# Shaping a minibinder against a decarboxylase

The target is 2-amino-3-carboxymuconate-6-semialdehyde decarboxylase from Lactobacillaceae.

Target sequence: MSEARFFPIFEMAAKLDVPLYIHPGYPTEEETNVLYKSDSYNDAVKSILSTPGFGWHMEAGIQIIRLIFSGIFDKLPNLKLISGHWGEFVPTFLNRLDEMTAPVATGLKKSFSEYYRNNIYITPSGIFEYDQMLFSLNRVGADHILWSEDYPFVKSNHAGQFLEEAPISPESKEKIAHENVEKLLHLD

Starting binder: SRLLERIRLFILDFDDDDIVLTPVTTDDDDDDVTVTVTVDEEEGTLTVTITDPDDGDTFEFTFDL

Predicted starting complex, target first:
């Protein structure tokens, strides 16, 4: 299994106490042909749909889901992963996955969302929309949101006004703006 | 090691049959710290080698597959 052969990489990151950013990837040609190619629209639509418009994020989100179900966080409880673009759709499915995949059925020690809220951090990755922020806050909490603009963790004043004006508590703003990333990356 | 202490995170890319790790360090300048992932099929091992080419410092992590 491809995930099993990559376990050493995650083991190294956990041993070093260093998080892994799961970068979006291209769908395969086979996936693209099944999911994104259609006679009902032109190749420009297919190209955007399979890449930055949707498909990249589905690939990254699916990788996080597969990693959690693999039991990796039971083996490596201190491993931390970072997921861009407000979690690559995964936060919208936390409750559904909990309902459908209880620990007794999966053999995992915890529910899906317990692993997600404990071991996963999310970033805006340039998506500055208050609906996304508020939803993310409700699903994962303020402790697991890292503020970044173009590089996962380079703090930028360009996004500062968006966060400053956000309709969230001052305590949450401080966590998201710098405290979470300083703690996670050992910068404090 | 001071090399390992400078690494703050890895960016993980899956590229078909290859895995690519990109280290991010505390140094804001152009960072030439490199990471190589090597599979030895005969020994059944995976080795991660982290190198600072400026002074030749290296660290290796070897795992059984």
């Amino acid at each position: 299994m491809s995930e099993a052969r990559f376990f050493p990489i995650f083991e190294m990151a956990a041993k070093l106490d260093v998080p892994l950013y799961i970068h979006p990837g291209y769908p395969t040609e086979e996936e693209t042909n099944v999911l994104y190619k259609s006679d009902s629209y032109n190749d420009a639509v297919k190209s955007i749909l399979s890449t930055p418009g949707f498909g990249w994020h589905m690939e990254a989100g699916i990788q996080i889901i597969r990693l959690i179900f693999s039991g990796i966080f039971d083996k490596l409880p201190n491993l931390k992963l970072i997921s861009g673009h407000w979690g690559e759709f995964v936060p919208t499915f936390l409750n559904r996955l909990d309902e459908m995949t209880a620990p007794v059925a999966t053999g995992l020690k915890k529910s899906f969302s317990e692993y997600y809220r404990n071991n996963i951090y999310i970033t805006p990755s340039g998506i500055f929309e208050y609906d996304q922020m508020l939803f993310s806050l409700n699903r994962v909490g303020a402790d697991h949101i890292l503020w970044s603009e173009d590089y996962p963790f380079v703090k930028s004043n360009h996004a500062g006004q968006f966060l400053e004006e956000a309709p969230i508590s001052p305590e949450s703003k401080e966590k998201i703006a710098h405290e979470n990333v300083e703690k996670l990356l050992h910068l404090d | 090691s001071r090399l390992l202490e400078r690494i703050r995170l890895f960016i993980l890319d899956f590229d078909d049959d290859d895995i690519v790790l990109t280290p991010v360090t505390t140094d804001d300048d152009d960072d030439d710290v490199t990471v190589t992932v090597t599979v030895d099929e005969e020994e059944g091992t995976l080795t991660v080698t982290i190198t600072d080419p400026d002074d030749g410092d290296t660290f290796e992590f070897t795992f059984d597959l």

All structures and outcomes here are computed rather than measured, so each verdict on binding is a prediction drawn from a modeled interface.

## 1. What do L9→D, I19→Q and F61→N do to the binder?

Prediction: The variant greatly underperforms the starting binder in silico, so the start remains the working design.

Originally, binder L9 rests against target P19, F153 and L185, binder I19 against target F6 and I9, and binder F61 against target M12 and L16. The variant cannot be placed reliably, plausibly because polar groups are costly to bury against these hydrophobic surfaces.

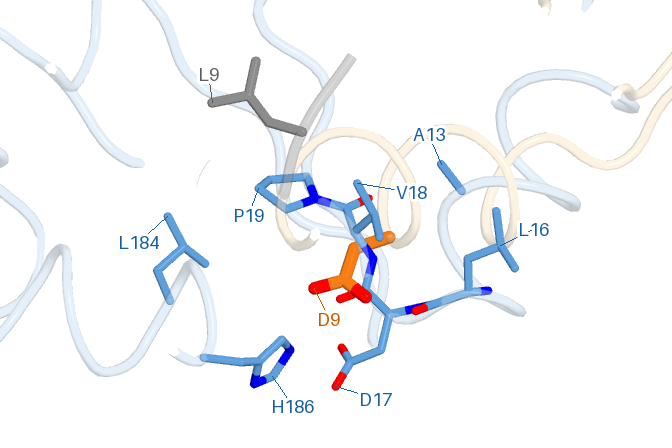
Binder L9→D, overlaid on the earlier pose near target V18, P19 and H186, with the old side chain gray, the new orange and target residues blue. In every panel, a dashed line is a polar contact in that particular model; the description keeps to bonds found in a majority of the models.

## 2. How does the binder fare with L21→F and L46→E?

Prediction: It underperforms the working design in silico, and both edits are dropped.

Binder F21 keeps leucine's contact with target I9 and adds target M12. Binder L46 grazes target R5, P8 and I9, whereas glutamate finds no lasting partner. Either a charge beside this largely nonpolar helix face or the ring's bulk could be responsible.

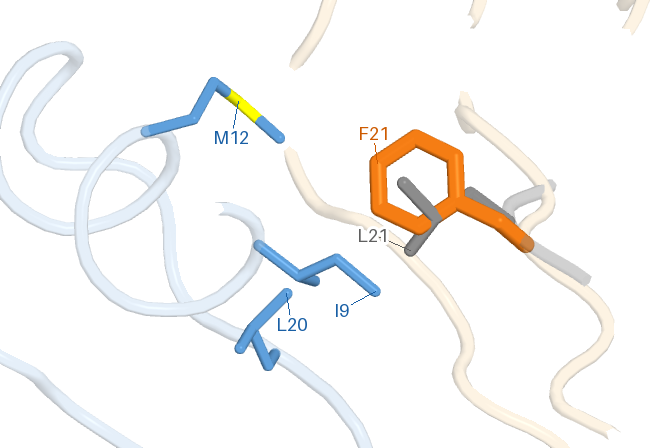
Binder L21→F with target I9, M12 and L20.

## 3. What follows from V39→I, L46→M and V48→I?

Prediction: This variant outperforms in silico and becomes the working design.

Binder M46 settles against target P8 and I9, which leucine only brushes. Binder I48 retains target M12 and adds target I9, although binder V37 loses that partner. Position 39 makes no stable contact either way. Longer nonpolar side chains probably fill the space along the target helix better.

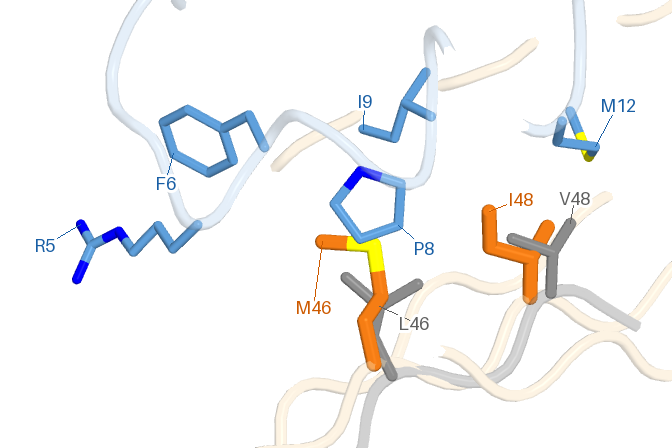
Binder L46→M and V48→I with target P8, I9 and M12.

## 4. What happens with F10→W, D13→S, I19→M and L21→Q?

Prediction: In silico, the variant underperforms by a wide margin and is set aside.

In the working design, binder F10 nestles among target M12, L16, V18 and L20, its backbone hydrogen-bonded to target P19 and Y21. Binder D13 hydrogen-bonds to target H23, while binder I19 and L21 cover target I9. No dependable pose emerges after editing. Tryptophan may crowd its site, and glutamine may suit the hydrophobic helix poorly.

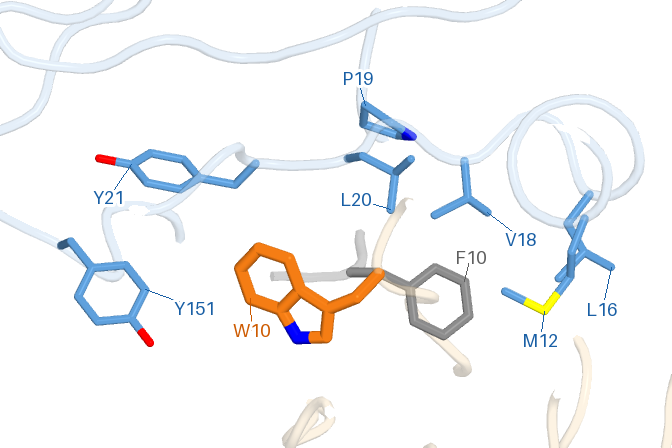
Binder F10→W, overlaid on the earlier pose, with target M12, L16, V18 and L20.

## 5. How do L9→M, L12→I, I19→A and F63→Y compare?

Prediction: Together they outperform the working design in silico, and all are carried forward.

Binder M9 keeps target P19 and trades target L185 for I82, P152 and F153. Binder I12 preserves the backbone bonds to target Y21 and H23, exchanging target M1 and F10 for I9. Binder A19 gives up target I9, and binder Y63 gives up target M12. The gain may reflect better-fitting packing, but no edit can be credited alone.

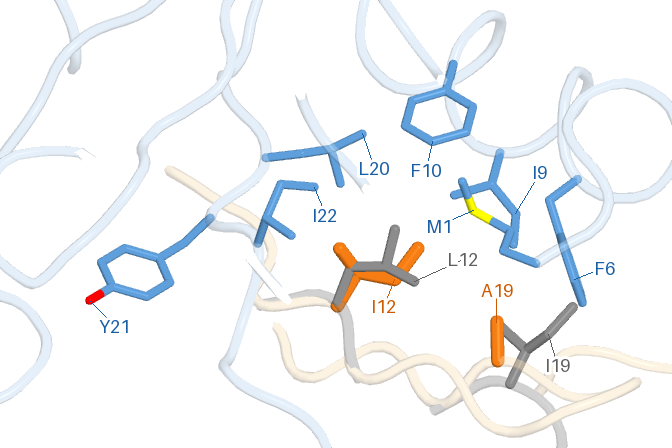
Binder L12→I and I19→A with target F6, I9, F10 and I22.

## 6. What comes of I7→V, F10→Q, F14→Y and I39→A?

Prediction: The combination underperforms severely in silico, leaving the working design unchanged.

Beforehand, binder F14 lies against target F6 and F10, binder I39 meets target R5, and binder I7 skims target V18. The variant's placement is too uncertain to read contacts. Polar glutamine in binder F10's hydrophobic site is one plausible cause.

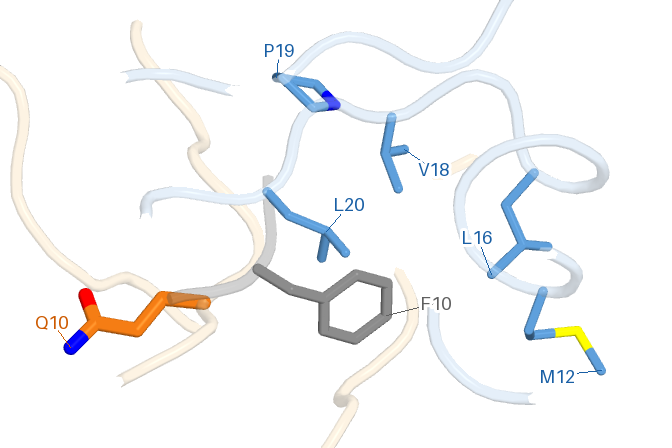
Binder F10→Q with target M12, L16, V18 and L20.

## 7. What about F10→Y, D17→N, I39→M and I48→Y?

Prediction: This set heavily underperforms in silico and is discarded.

The working design has a backbone hydrogen bond between binder D17 and target R5, and both binder F10 and I48 touch target M12. The variant has no trustworthy pose. The tyrosines may bring too much bulk, and unpaired hydroxyls, into a nonpolar region.

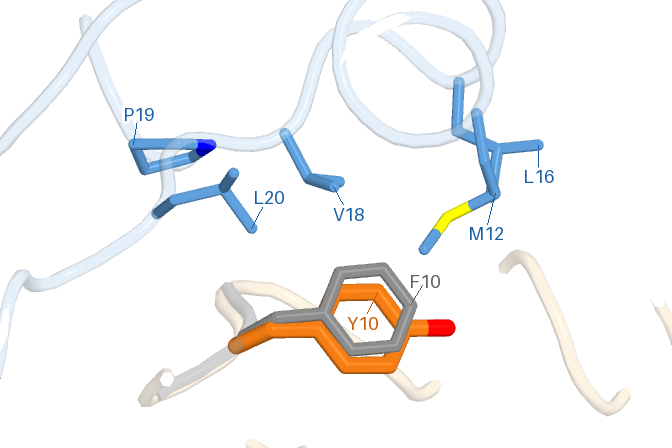
Binder F10→Y with target M12, L16, V18 and L20.

## 8. Where do L4→Q, F10→M and D16→W lead?

Prediction: The variant roughly matches the working design in silico and is not adopted.

The pose shifts. Binder M10 loses phenylalanine's packing and backbone bonds, while position 4 still only grazes target L16. Binder W16 reaches target E3, F6, F10, Q63 and L67, where aspartate makes little contact. This new patch may offset the loosened strand.

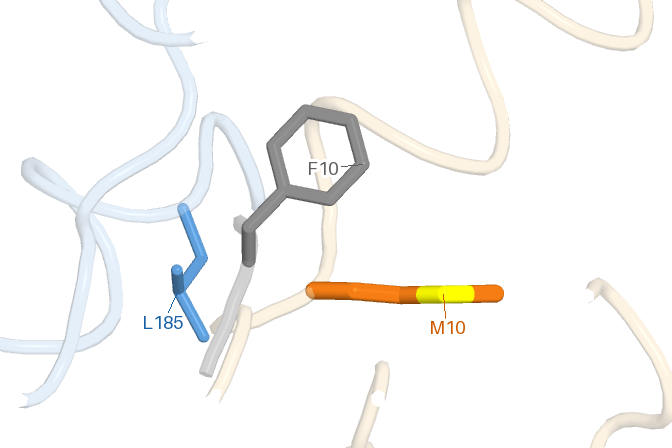
Binder F10→M near target L185, with the old binder overlaid on the new pose.

## 9. What is the effect of L4→K, R8→S, F14→L and L21→H?

Prediction: These edits underperform sharply in silico, and none is kept.

Before editing, binder R8 lies along target L185 and L187, binder F14 meets target F6 and F10, and binder L21 covers target I9. Afterward, no reliable arrangement is found. Shorter or more polar side chains may weaken all these patches at once.

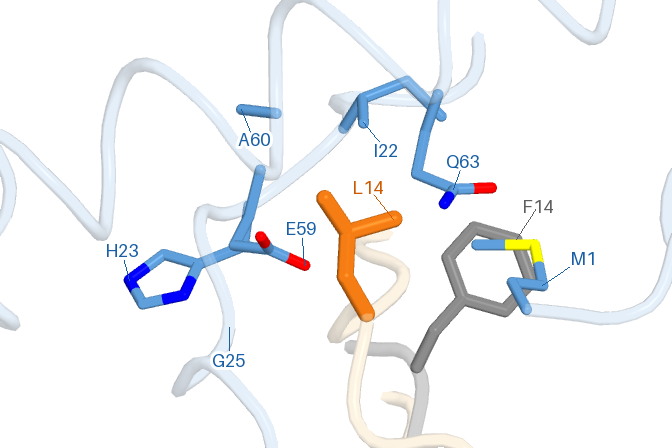
Binder F14→L with target M1, I22, H23 and Q63.

## 10. How does the binder respond to F10→L, I11→Q and I48→V?

Prediction: It greatly underperforms in silico, so the working design stands.

Binder L10 retains the backbone bonds and target V18 and L20, but loses target M12 and L16. Binder Q11 loses target Y151 and P152, and binder V48 loses target I9. Polar contacts also rearrange, but thinner hydrophobic packing seems the likelier explanation.

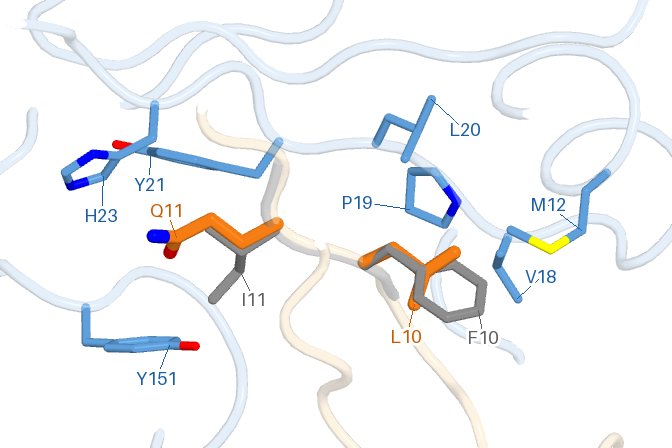
Binder F10→L and I11→Q with target M12, L20, Y21 and Y151.

## 11. What do F10→L, D13→E and I50→F yield?

Prediction: The variant outperforms in silico and takes over as the working design.

Binder L10 again releases target M12 and L16, but binder F50 now presses against target M12, which isoleucine scarcely reaches. Binder E13 touches target H23 without aspartate's hydrogen bond. The new ring may compensate for the smaller leucine. Since variant 10 shares F10→L, the accompanying edits evidently matter.

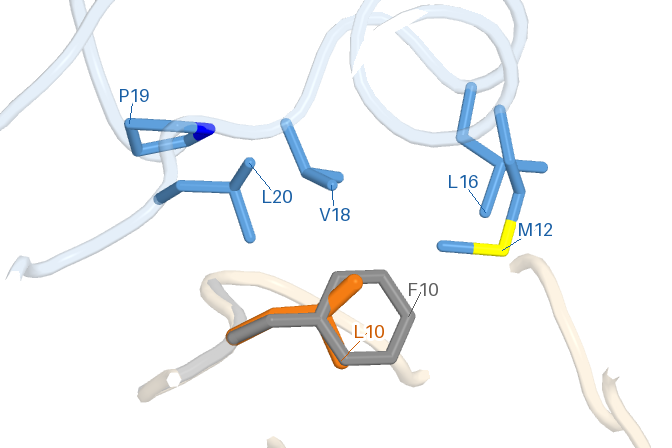
Binder F10→L with target M12, L16, V18 and L20.

## 12. What happens with the loop edits E41→D and P53→N?

Prediction: The pair outperforms in silico, and both edits join the working design.

Binder D41 keeps glutamate's salt bridge to target R5, position 53 has no stable target contact before or after, and binder Y63 loses target E11. These contacts do not explain the gain.

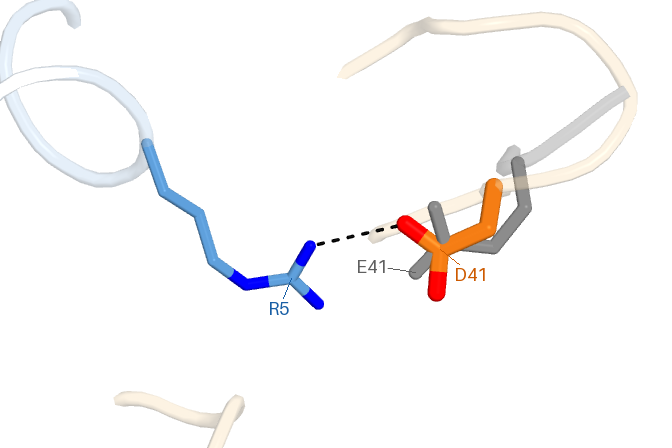
Binder E41→D with target R5.

## 13. How do I7→V and I11→A fare?

Prediction: They come out about level in silico and are not retained.

Binder position 7 still just brushes target V18. Binder A11 keeps target Y21 and Y151 but loses H23 and P152, while binder R8 gains a hydrogen bond to the backbone of target H186. Bulk at position 11 appears dispensable in this setting.

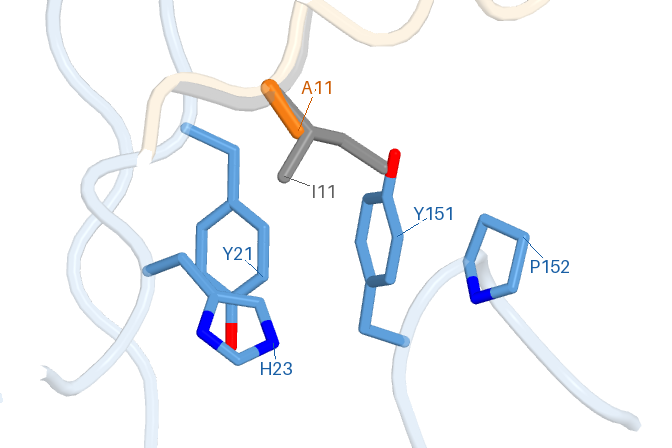
Binder I11→A with target Y21, H23, Y151 and P152.

## 14. What results from D16→G, T26→E and D55→T?

Prediction: Performance in silico is essentially unchanged, and the working design stays.

Binder position 16 only skims target F6 with either residue, and positions 26 and 55 never engage the target steadily. These loop side chains probably contribute little to the interface.

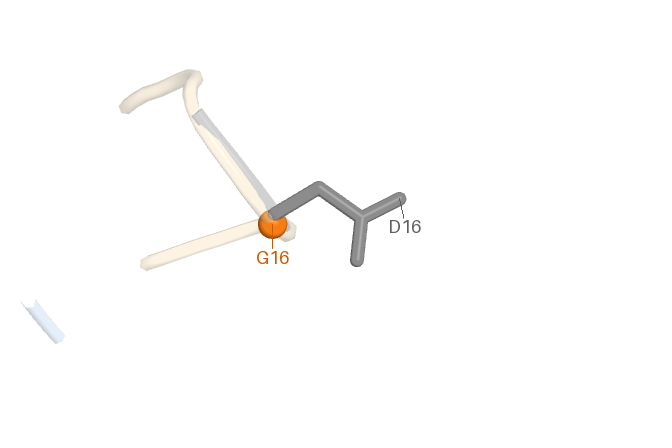
Binder D16→G, with no target residue close enough to draw.

## 15. What do L10→V, E13→R and F14→Q bring?

Prediction: The variant underperforms the working design in silico and is dropped.

Binder V10 keeps the backbone bonds but loses target V18, and binder R13 still touches target H23. Binder Q14 hydrogen-bonds to the backbone of target M1 but loses target F10 and Q63. The new bond may not repay the lost packing.

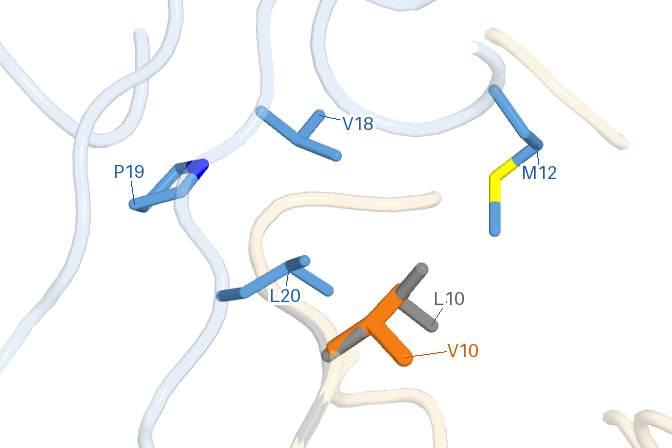
Binder L10→V with target M12, V18, P19 and L20.

## 16. How do I7→W, R8→Y, M9→V and E13→I perform?

Prediction: In silico they underperform by a large margin, and none is carried forward.

Binder W7 makes fuller contact with target V18, while binder Y8 loses target L187. Binder V9 adds target L185, binder I13 keeps target H23, and binder I12 loses target L20. Such modest changes do not account for so large a drop.

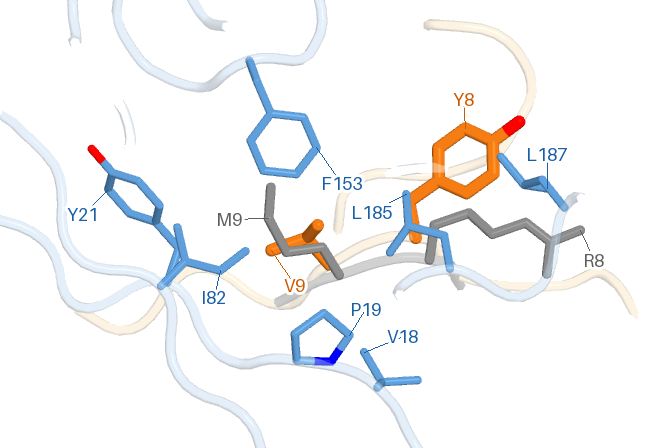
Binder M9→V and R8→Y with target P19, I82, F153, L185 and L187.

## The resulting design

Variant 12 is the overall best and far outperforms the start in silico. It combines the edits of variants 3, 5, 11 and 12.

Final binder: SRLLERIRMLIIEFDDDDAVLTPVTTDDDDDDVTVTVTIDDEEGTMTITFTDNDDGDTFEFTYDL

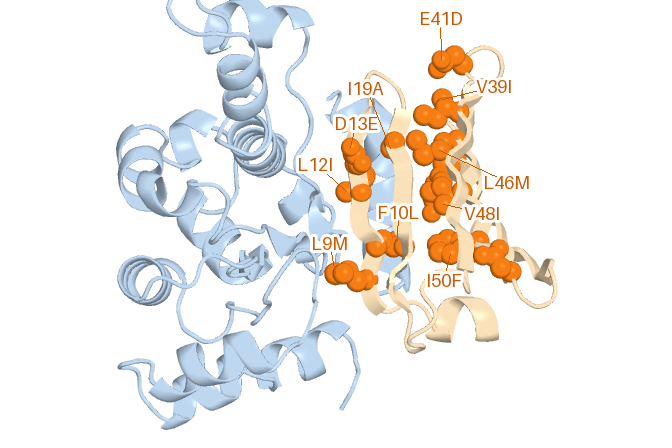
The whole final complex, with the target pale blue, the binder pale orange and side chains that differ from the start as orange spheres.

## What this target wants from a binder

The predictions favor a binder strand whose positions 10 and 12 form backbone hydrogen bonds with target P19, Y21 and H23. Its central side chains are hydrophobic: methionine at 9, leucine or phenylalanine at 10, and isoleucine or leucine at 12. Position 11 tolerates isoleucine or alanine. At the strand's ends, binder R8 covers target L185 and L187, and aromatic binder F14 meets target F6 and F10.

They also favor hydrophobic cover for the target helix at F6, P8, I9, M12 and L16, supplied by binder A19, L21, M46, I48, F50, F61 and Y63. An acidic residue at binder position 41 pairs with target R5.

The predictions argue against polar replacements at binder positions 9, 10, 14, 19, 21, 46 and 61, against tryptophan or tyrosine at 10, and against trimming several packing side chains together. Because every variant combines edits, these preferences are inferences from combinations.